The most distinctive residue of this site is an aspartate in the short turn between a helix and a strand, an exposed negative charge that a binder can answer with a positive one. It belongs to Group-specific protein, the target here, whose sequence may be one domain of the whole.

Target sequence: MRLEYRLNDEAKQYPALWNYADISVSEAVARMTCEYFIKEGDTYVVTATAMDPDRTAVLYVQKETFFDDPSEPTYSHIGFEIRELQGADSILIESKDVWNHEEILSSLHSDILYIQRNGMPMEFTLDSREIDEDRKCYVYYGKFTGEHR

Starting binder, an 89-residue minibinder: KSRGDEAEEYAEERAKVSPEEYEELKKEAREIIDDFLEENDIDIDNYTEDDLYKLLQLYTKILKIPNYIFKSLLTSVFVQIIIYIERRK

Modelled complex:
């Protein structure tokens, strides 16, 4: 299927930023699950989504002005990260390489996770999900609630 | 403005949703998905490729349900279809 990112700017008639001519449904689902998209050093927020009858997904975005973390790892194929938000920074909690987008969906779908800390499954609630194309990974951002299972 | 500042505002809004309201919103989100499956004659145990493309249309819906609830539940439906049901074929 085809997927496009378009700038959500009516005055400019929604110009296309990037397009992907042939992606799997699993990749499309993973991208459509994410609130944020990072490419070429810029962060974009997804503000709306559309589907064309010709199997084209369109993600409308606006550019955000977030501070970058300059020392983040890059993945060779597909990475998955869980990060705790702390003000302007994020703390890497877990990272892995995965084989395919199906594994990304298994990791990305829940709005709550239970993360082992000192042998105890600690509750971690979703803030946002992102695809970072510069680092070739998906990131699950959240916060610990202080509760455990 | 940082992502952590935005996350703090989001956590405050999410905390205003009671556990009872959260569960009711999840039920409402599930009903929307189930109604869509029925309306489009989608059998998740015997789905077609076209059925998957129909389901993607649910990501385009503007709902009263918070996106973190609806998108998470919808993506979990794709996990169920693509990963668990395909393993049984």
């Amino acid at each position: 299927m085809r997927l496009e990112y378009r700038l959500n700017d009516e005055a400019k008639q929604y110009p296309a930023l990037w397009n992907y001519a042939d992606i799997s449904v699993s990749e499309a689902v993973a991208r459509m699950t994410c609130e944020y998209f990072i490419k070429e050093g810029d962060t974009y927020v997804v503000t709306a989504t559309a589907m064309d009858p010709d199997r084209t997904a369109v993600l409308y975005v606006q550019k955000e002005t977030f501070f970058d973390d300059p020392s983040e790892p890059t993945y060779s194929h597909i990475g998955f990260e869980i990060r705790e938000l702390q003000g302007a920074d994020s703390i890497l909690i877990e990272s892995k390489d995965v084989w395919n987008h199906e594994e990304i969906l298994s990791s990305l779908h829940s709005d709550i996770l239970y993360i082992q800390r000192n042998g105890m499954p600690m509750e971690f609630t979703l803030d946002s999900r992102e695809i970072d194309e510069d680092r070739k990974c998906y990131v699950y951002y959240g916060k610990f609630t202080g509760e455990h299972r | 403005k940082s992502r952590g500042d935005e996350a703090e505002e989001y956590a405050e809004e999410r905390a205003k949703v009671s556990p009872e309201e959260y569960e009711e919103l999840k039920k409402e989100a599930r009903e929307i998905i189930d109604d869509f499956l029925e309306e489009n004659d989608i059998d998740i145990d015997n789905y077609t490729e076209d059925d998957l493309y129909k389901l993607l249309q649910l990501y385009t819906k503007i709902l009263k349900i918070p996106n973190y609830i609806f998108k998470s539940l919808l993506t979990s439906v794709f996990v169920q279809i693509i990963i668990y049901i395909e393993r049984r074929k």

That aspartate is the target's D111. Around it, the site offers a greasy surface (M1, V25, V29, M32, M51, L105), a basic residue at one edge (R55), and acids at others (E102, D127). The starting binder is a bundle of four helices. Helix 3 covers M1, V25, M51 and R55, helix 4 runs past T33, L105 and H109, and helix 1 reaches D111 and D127. None of these binders has been made or tested; the structures and the effects on binding are all computed.

The first variant is T60V/S72V/V79L. In the starting binder, T60 on helix 3 packs against the target's T49, A50 and M51. On helix 4, S72 touches D111 and hydrogen-bonds to R129, while V79 sits against L105 and H109. The variant is predicted to leave binding about unchanged, so the start remains the best design so far. V60 keeps A50 and M51 but leaves T49, V72 keeps D111 without the bond to R129, and L79 holds both old contacts. The likely reason is that greasy side chains of similar size fill much the same space.

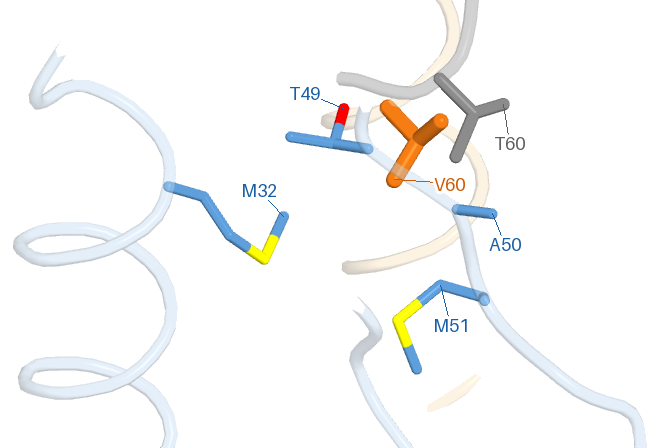
T60V beside the target's M32, T49, A50 and M51, with the old side chain in gray, the new one in orange and the target's residues in blue. The close-ups each come from a single predicted structure, whose polar contacts are dashed; a bond that most other predictions lack is treated as absent in the text.

R14K/Y22M/Y53R touches three helices. R14 on helix 1 forms a salt bridge with the target's D111 and Y22 on helix 2 hydrogen-bonds to it; Y53 on helix 3 lies over M1, V25 and R55. The computed effect is neutral, and the mutations are not kept. K14 now rests on I112, M22 has no lasting contact, and R53 keeps only R55, while the neighboring D50 loses its salt bridge with R55. S72 picks up a hydrogen bond to D111, which may offset part of what is lost there.

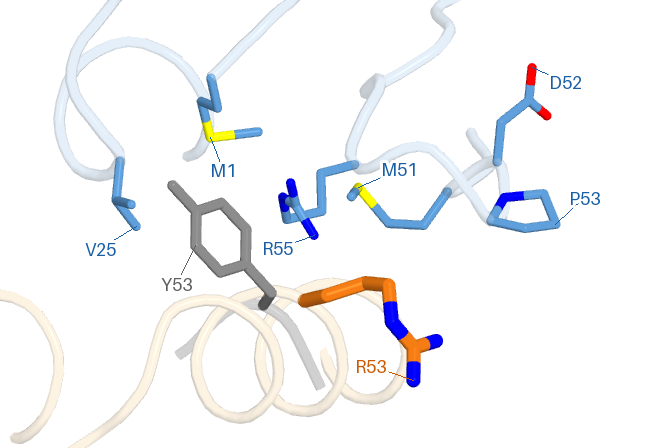
Y53R near the target's M1, V25, M51, D52, P53 and R55.

D50H/Y53K changes two helix 3 residues that face the target's R55: D50 pairs with it through a salt bridge, and Y53 packs on it as well as on M1 and V25. The pair is expected to reduce affinity greatly, and the best design so far stands. The model gives no reliable placement for the variant, so there are no new contacts to read. A plausible reason is charge, since an acid is removed and a lysine added close to a basic residue.

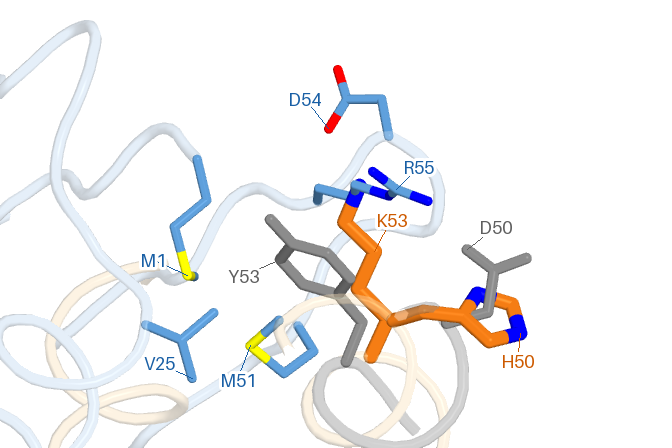
Y53K and D50H, with the variant laid onto the earlier design's pose, near the target's M1, V25, M51, D54 and R55.

A7V/L52P/K71D spans the interface. A7 on helix 1 packs on the target's D127, L52 on helix 3 on V25, and K71 on helix 4 on T33, with a salt bridge to E35. This combination is predicted to diminish binding severely and is dropped. The whole binder shifts: V7 has no stable contact, P52 still meets V25, and D71 lies near D111, acid facing acid. Proline is a poor fit inside a helix, which may matter as much as the repulsion; the three mutations cannot be separated.

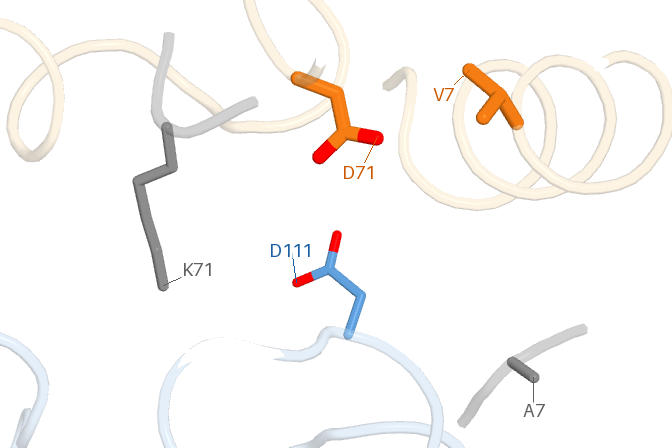
A7V and K71D near the target's D111, with the old binder laid onto the new pose.

D50N/L56Y returns to helix 3, where D50 pairs with the target's R55 and L56 packs on M1 and M51. A large loss is predicted, so neither mutation is carried forward. N50 still hydrogen-bonds to R55, and Y56 touches M1, M51 and also V25. Contacts alone therefore do not account for the drop, though losing the negative charge opposite R55 is a reasonable suspect.

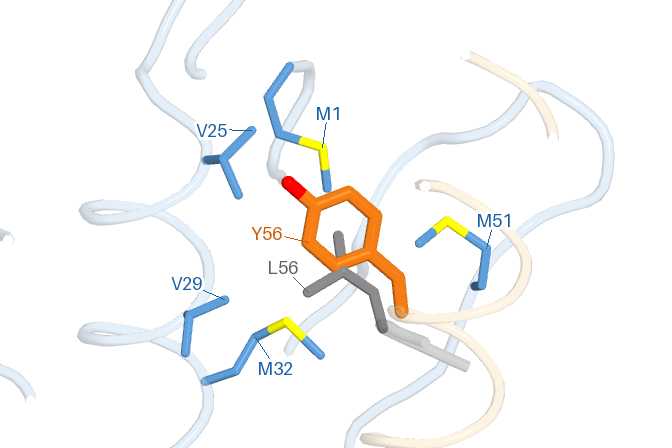
L56Y among the target's M1, V25, V29, M32 and M51.

K1S/K16E alters the loop at the start of the chain and an outer position on helix 1. Neither K1 nor K16 has a lasting contact with the target. The variant is expected to enhance affinity, and both mutations are carried forward. S1 only grazes Y36 and E16 touches nothing. Elsewhere, the side chain of Y59 now hydrogen-bonds to the backbone of the target's V29 and packs on H109, while F78 leaves V29. The mutated residues' own contacts do not explain the gain.

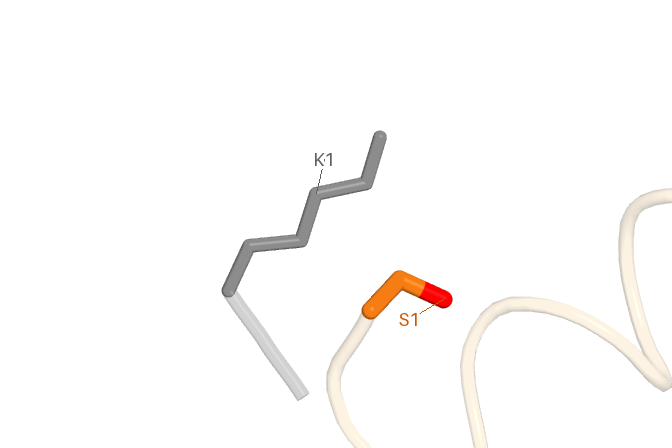
K1S, with the old binder laid onto the new pose; no target residue is close enough to be drawn.

L56A/E86R pairs a helix 3 mutation with one near the end of helix 4. L56 packs on the target's M1 and M51; E86 lies against E102, two negative charges side by side. The variant is computed to be strongly unfavorable, and the best design so far is unchanged. No trustworthy placement emerges, so its contacts cannot be judged. Cutting a leucine down to alanine removes greasy surface that M1 and M51 could use, which may contribute.

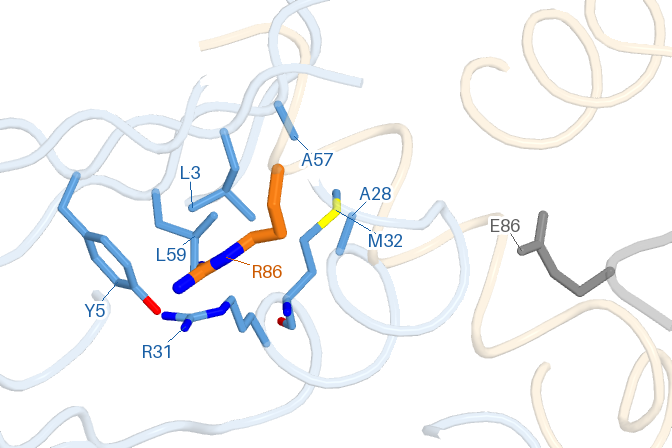
E86R, with the variant laid onto the earlier design's pose, near the target's L3, Y5, A28, R31, M32, A57 and L59.

Y68R/T75S/E86D lies wholly on helix 4. In the best design so far, Y68 has no firm contact, T75 packs on the target's H109, and E86 again crowds E102. The combination is predicted to boost binding, and all three mutations are kept. R68 forms a salt bridge with D111 and its side chain hydrogen-bonds to the backbone of L126. S75 stays on H109, and D86 hydrogen-bonds to S26, both side chain and backbone, though still near E102. Opposite charges at R68 and D111 are a likely source of the gain, but the variant does not isolate them.

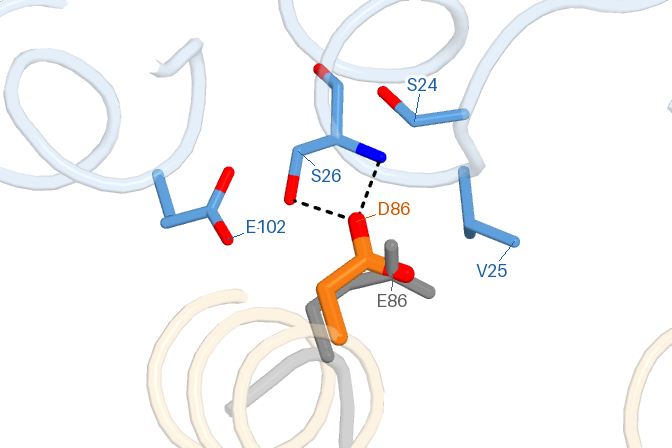
E86D near the target's S24, V25, S26 and E102.

R3K/I82T/D86E mutates a loop residue and two on helix 4. R3 packs on the target's L85, I82 sits among V25, S26, V29 and L105, and D86 hydrogen-bonds to S26. Binding is computed to stay level, so the mutations are set aside. K3 still covers L85, T82 gives up only V29, and E86 trades its hydrogen bonds for packing on V25, S26 and E102. The small threonine probably still fits the space that isoleucine filled.

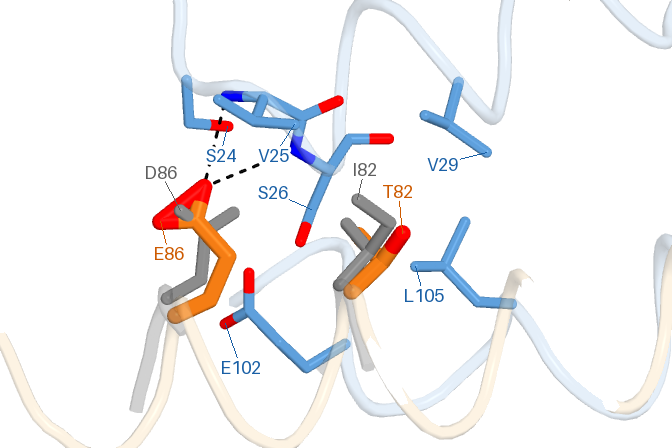
D86E and I82T near the target's S24, V25, S26, V29, E102 and L105.

A7L/R68Y/D86E changes helix 1 and helix 4 together. A7 packs on the target's D127 and K143, and its backbone hydrogen-bonds to T125 and D127; R68 pairs with D111, and D86 bonds to S26. The result is a predicted loss, and the best design so far holds. L7 loses the backbone bond to T125, Y68 makes no stable contact, and E86 packs on E102. Backbone hydrogen bonds from D5 and E6 to D127 also vanish. Leucine may be too large beside D127, and the lost charge at 68 may add to the harm.

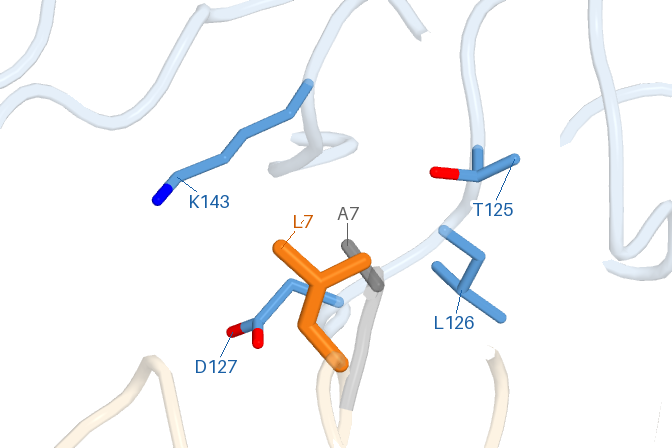
A7L near the target's T125, L126, D127 and K143.

Y59L/R87K concerns the middle of helix 3 and the end of helix 4. Y59 packs on the target's V29, M32 and H109 and hydrogen-bonds to H109 and to the backbone of V29, while R87 just reaches E102. The change is expected neither to help nor to hurt, and is not adopted. L59 keeps V29 and M32 but lets go of H109 and both hydrogen bonds; K87 behaves like R87. Greasy contact at 59 may be enough to make up for the lost polar ones.

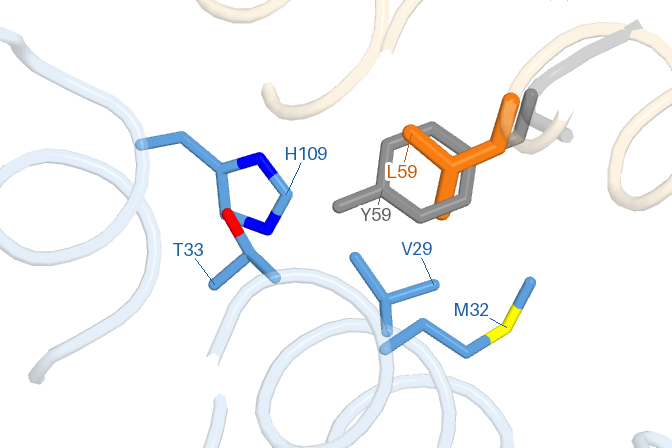
Y59L near the target's V29, M32, T33 and H109.

L56M/D86E/K89H mixes helix 3, helix 4 and the loop after it. L56 packs on the target's M1 and M51, D86 hydrogen-bonds to S26 near E102, and K89 brushes V25. Predicted binding holds steady, and the best design so far is retained. M56 keeps its old partners and adds V29 and M32, E86 keeps the bonds to S26, and H89 touches nothing lasting. Methionine is greasy and close to leucine in size, a likely reason the surface accepts it.

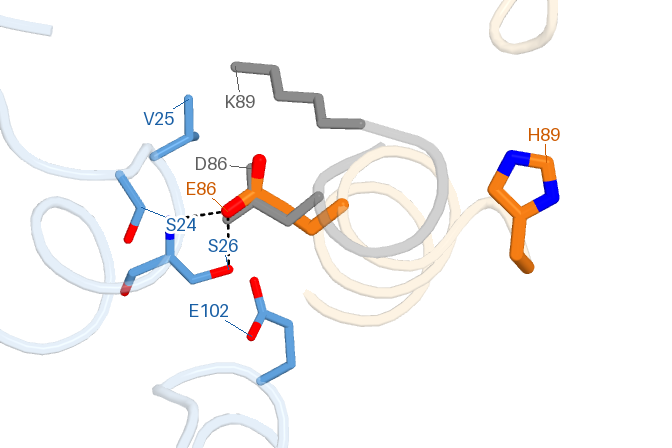
D86E and K89H near the target's S24, V25, S26 and E102.

E6R/Q57K/R88N scatters across three helices. E6 packs on the target's D127 and hydrogen-bonds to it through its backbone, Q57 packs on M51, and R88 has no firm contact. The computed change is negligible, so nothing is carried forward. R6 adds a salt bridge with D127, K57 stays on M51, and N88 remains free. The contacts do not show why the new salt bridge brings no predicted gain.

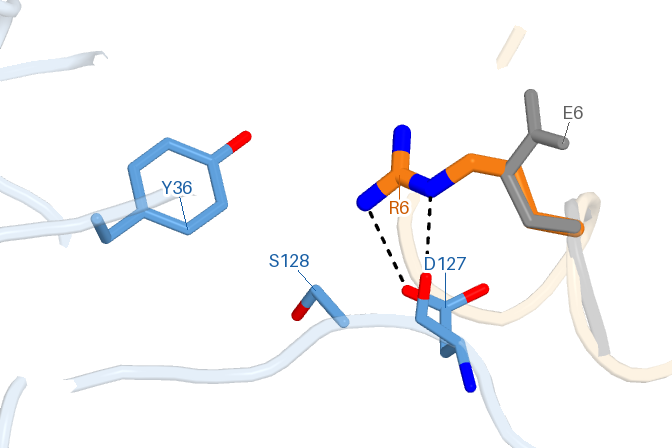
E6R near the target's Y36, D127 and S128.

D5R/E49D/R87N touches helices 1, 3 and 4. D5 hydrogen-bonds to the target's D127 through its backbone, E49 has a salt bridge with R55, and R87 barely meets E102. Affinity is expected to stay about where it was, and the best design so far remains. R5 keeps the backbone bond, D49 packs on R55 without the salt bridge, and N87 stays at the fringe of E102. D50 still pairs with R55, which may cover for the shorter acid at 49.

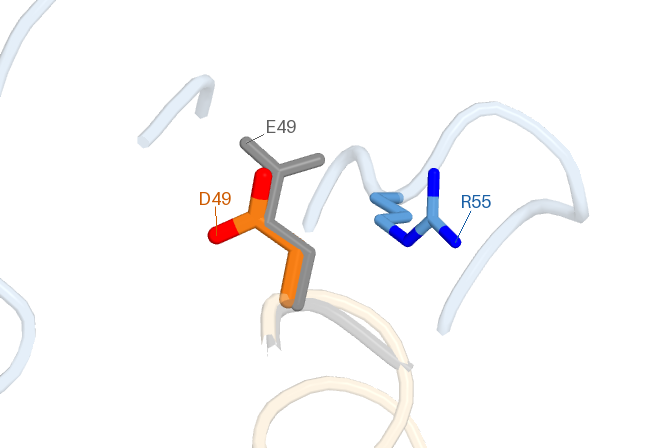
E49D near the target's R55.

A7L/T48D joins helix 1 to the loop before helix 3. A7 packs on the target's D127 and K143 with backbone bonds to T125 and D127, and T48 touches nothing firm. The variant is predicted to diminish binding and is rejected. L7 packs on T125, D127 and K143 but loses both backbone bonds, and the backbones of D5 and E6 lose theirs to D127 as well. D48 is still without contact, so the added bulk at position 7 is the likelier cause.

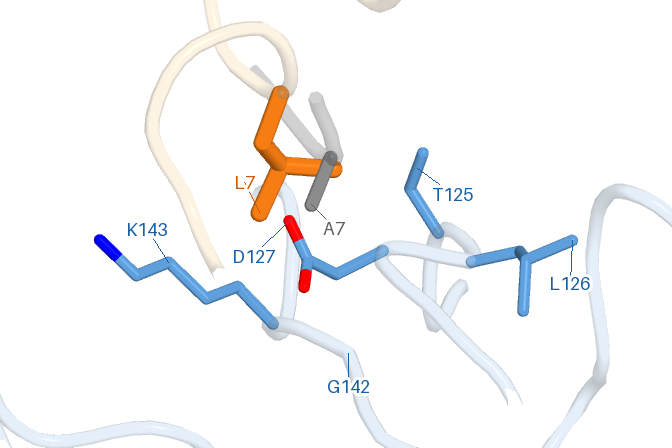
A7L near the target's T125, L126, D127, G142 and K143.

L52F/Y59I/I83Y reshapes greasy positions on helices 3 and 4. L52 packs on the target's V25, Y59 on V29, M32 and H109 with its two hydrogen bonds, and I83 on E102 and L105. Together they are expected to hurt, and the best design so far is kept. F52 still meets V25, I59 retains only H109, and Y83 loses L105. Y53 also leaves the target's D52 and P53. Bulky aromatic rings at 52 and 83 may fit poorly, but which mutation is to blame remains open.

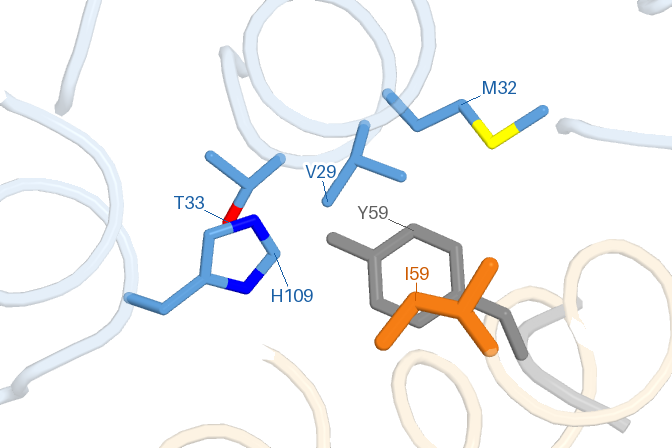
Y59I near the target's V29, M32, T33 and H109.

G4K/E6Y/I82W begins at the loop before helix 1 and ends on helix 4. G4 and E6 both bond to the target's D127 through their backbones, and I82 packs on V25, S26, V29 and L105. A large loss of binding is predicted, and the mutations are discarded. K4 loses its backbone bond, Y6 keeps its contacts, and W82 holds V25 and V29 but not S26 or L105. New salt bridges from R3 to D69 and E130 do not compensate. Tryptophan is probably too big for the place of I82.

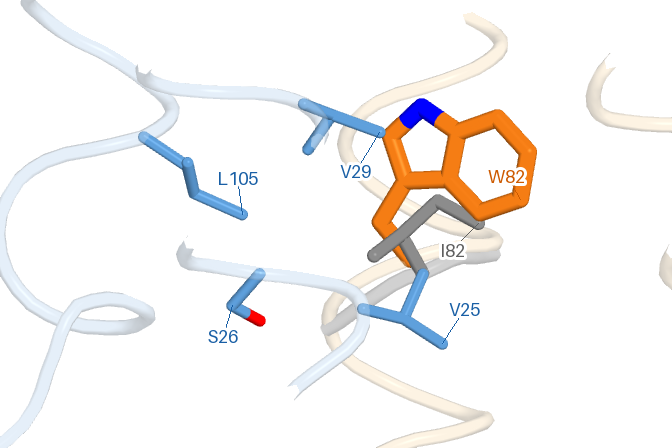
I82W near the target's V25, S26, V29 and L105.

E6A/E49Q/Y59I trims polar groups on helices 1 and 3. E6 packs on and bonds to the target's D127, E49 pairs with R55, and Y59 meets V29, M32 and H109. The prediction shows no real change, and the best design so far stays. A6 keeps the packing and the backbone bond, Q49 still packs on R55 without a salt bridge, and I59 stays on H109. The bond to D127 comes from the binder's backbone, which likely explains why the side chain at 6 can shrink.

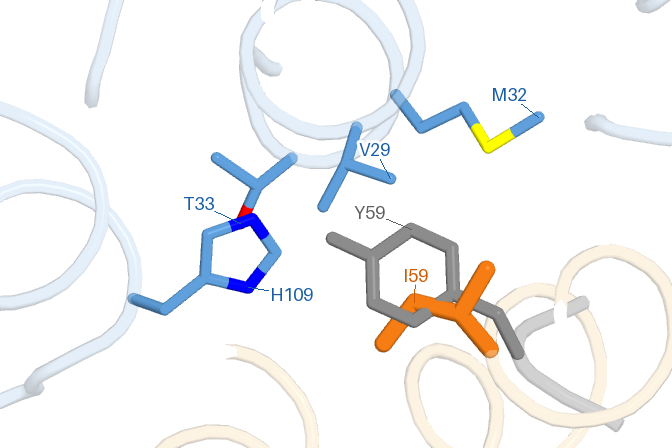
Y59I near the target's V29, M32, T33 and H109.

D5Y/A11E/K64R has two mutations on helix 1 and one on helix 3. D5 bonds to the target's D127 through its backbone, A11 skims T125 and T145, and K64 skims T49. The variant is computed to be unfavorable and is not kept. Y5 loses the backbone bond, E11 hydrogen-bonds to T125 but lies near E123, and R64 hydrogen-bonds to the backbone of T49. Repulsion between the two glutamates may contribute.

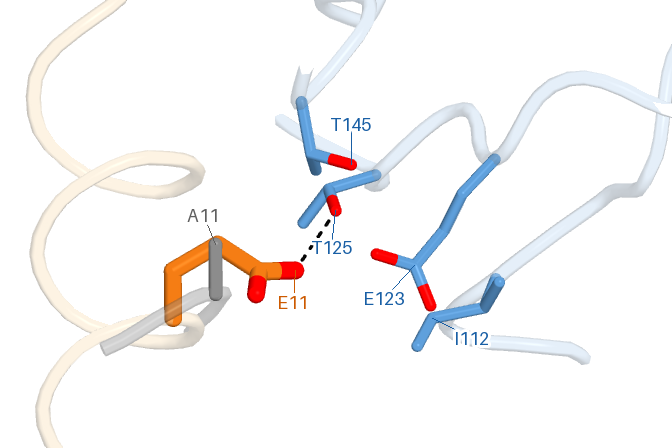
A11E near the target's I112, E123, T125 and T145.

The overall best is therefore the starting binder with K1S, K16E, Y68R, T75S and E86D, a large predicted gain over the start.

Final binder: SSRGDEAEEYAEERAEVSPEEYEELKKEAREIIDDFLEENDIDIDNYTEDDLYKLLQLYTKILKIPNRIFKSLLSSVFVQIIIYIDRRK

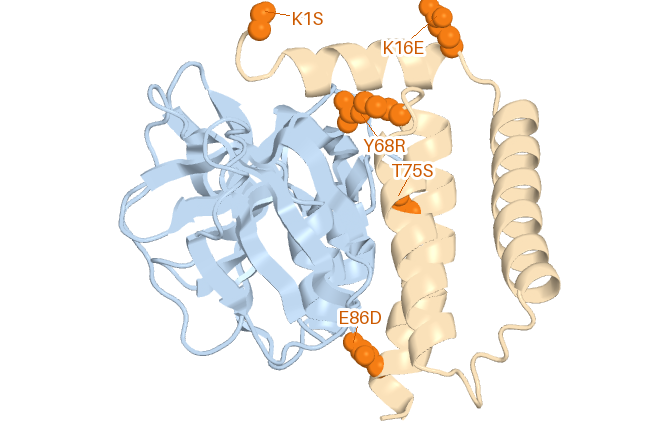
The whole final complex, with the target in pale blue, the binder in pale orange, and the side chains that differ from the start as orange spheres.

The predictions favor a binder that answers this target's charges and keeps its greasy contacts compact. Opposite D111, they favor a positive side chain: R68 arrives with a gain and leaves with a loss, though never alone. Opposite R55, an acid at 50 looks worth keeping, since both variants that replace it fall far. Some doubt remains, because the R14K/Y22M/Y53R variant loses that salt bridge at no predicted cost. The acid at 49 seems less critical.

Over M1 and M51, position 56 suits a medium greasy side chain. Leucine and methionine serve equally, while alanine and tyrosine appear only in large losses. Position 82, by V25 and L105, accepts isoleucine or threonine, but tryptophan comes with a large loss. Leucine at 52 is best left alone, as proline and phenylalanine both occur in losing combinations. Position 59 is more forgiving: leucine is neutral, and isoleucine is neutral in one variant and part of a loss in another.

Beside D127, position 7 should stay small; valine and leucine there accompany losses every time. Neighboring position 6 tolerates alanine or arginine while its backbone bond holds. Near S26 and E102, aspartate or glutamate at 86 both appear workable. What to avoid is extra bulk at 7 or 82, proline within helix 3, and new acids facing the target's own, as at 71 and 11. These cautions rest on combined mutations, so each is a lead to test singly.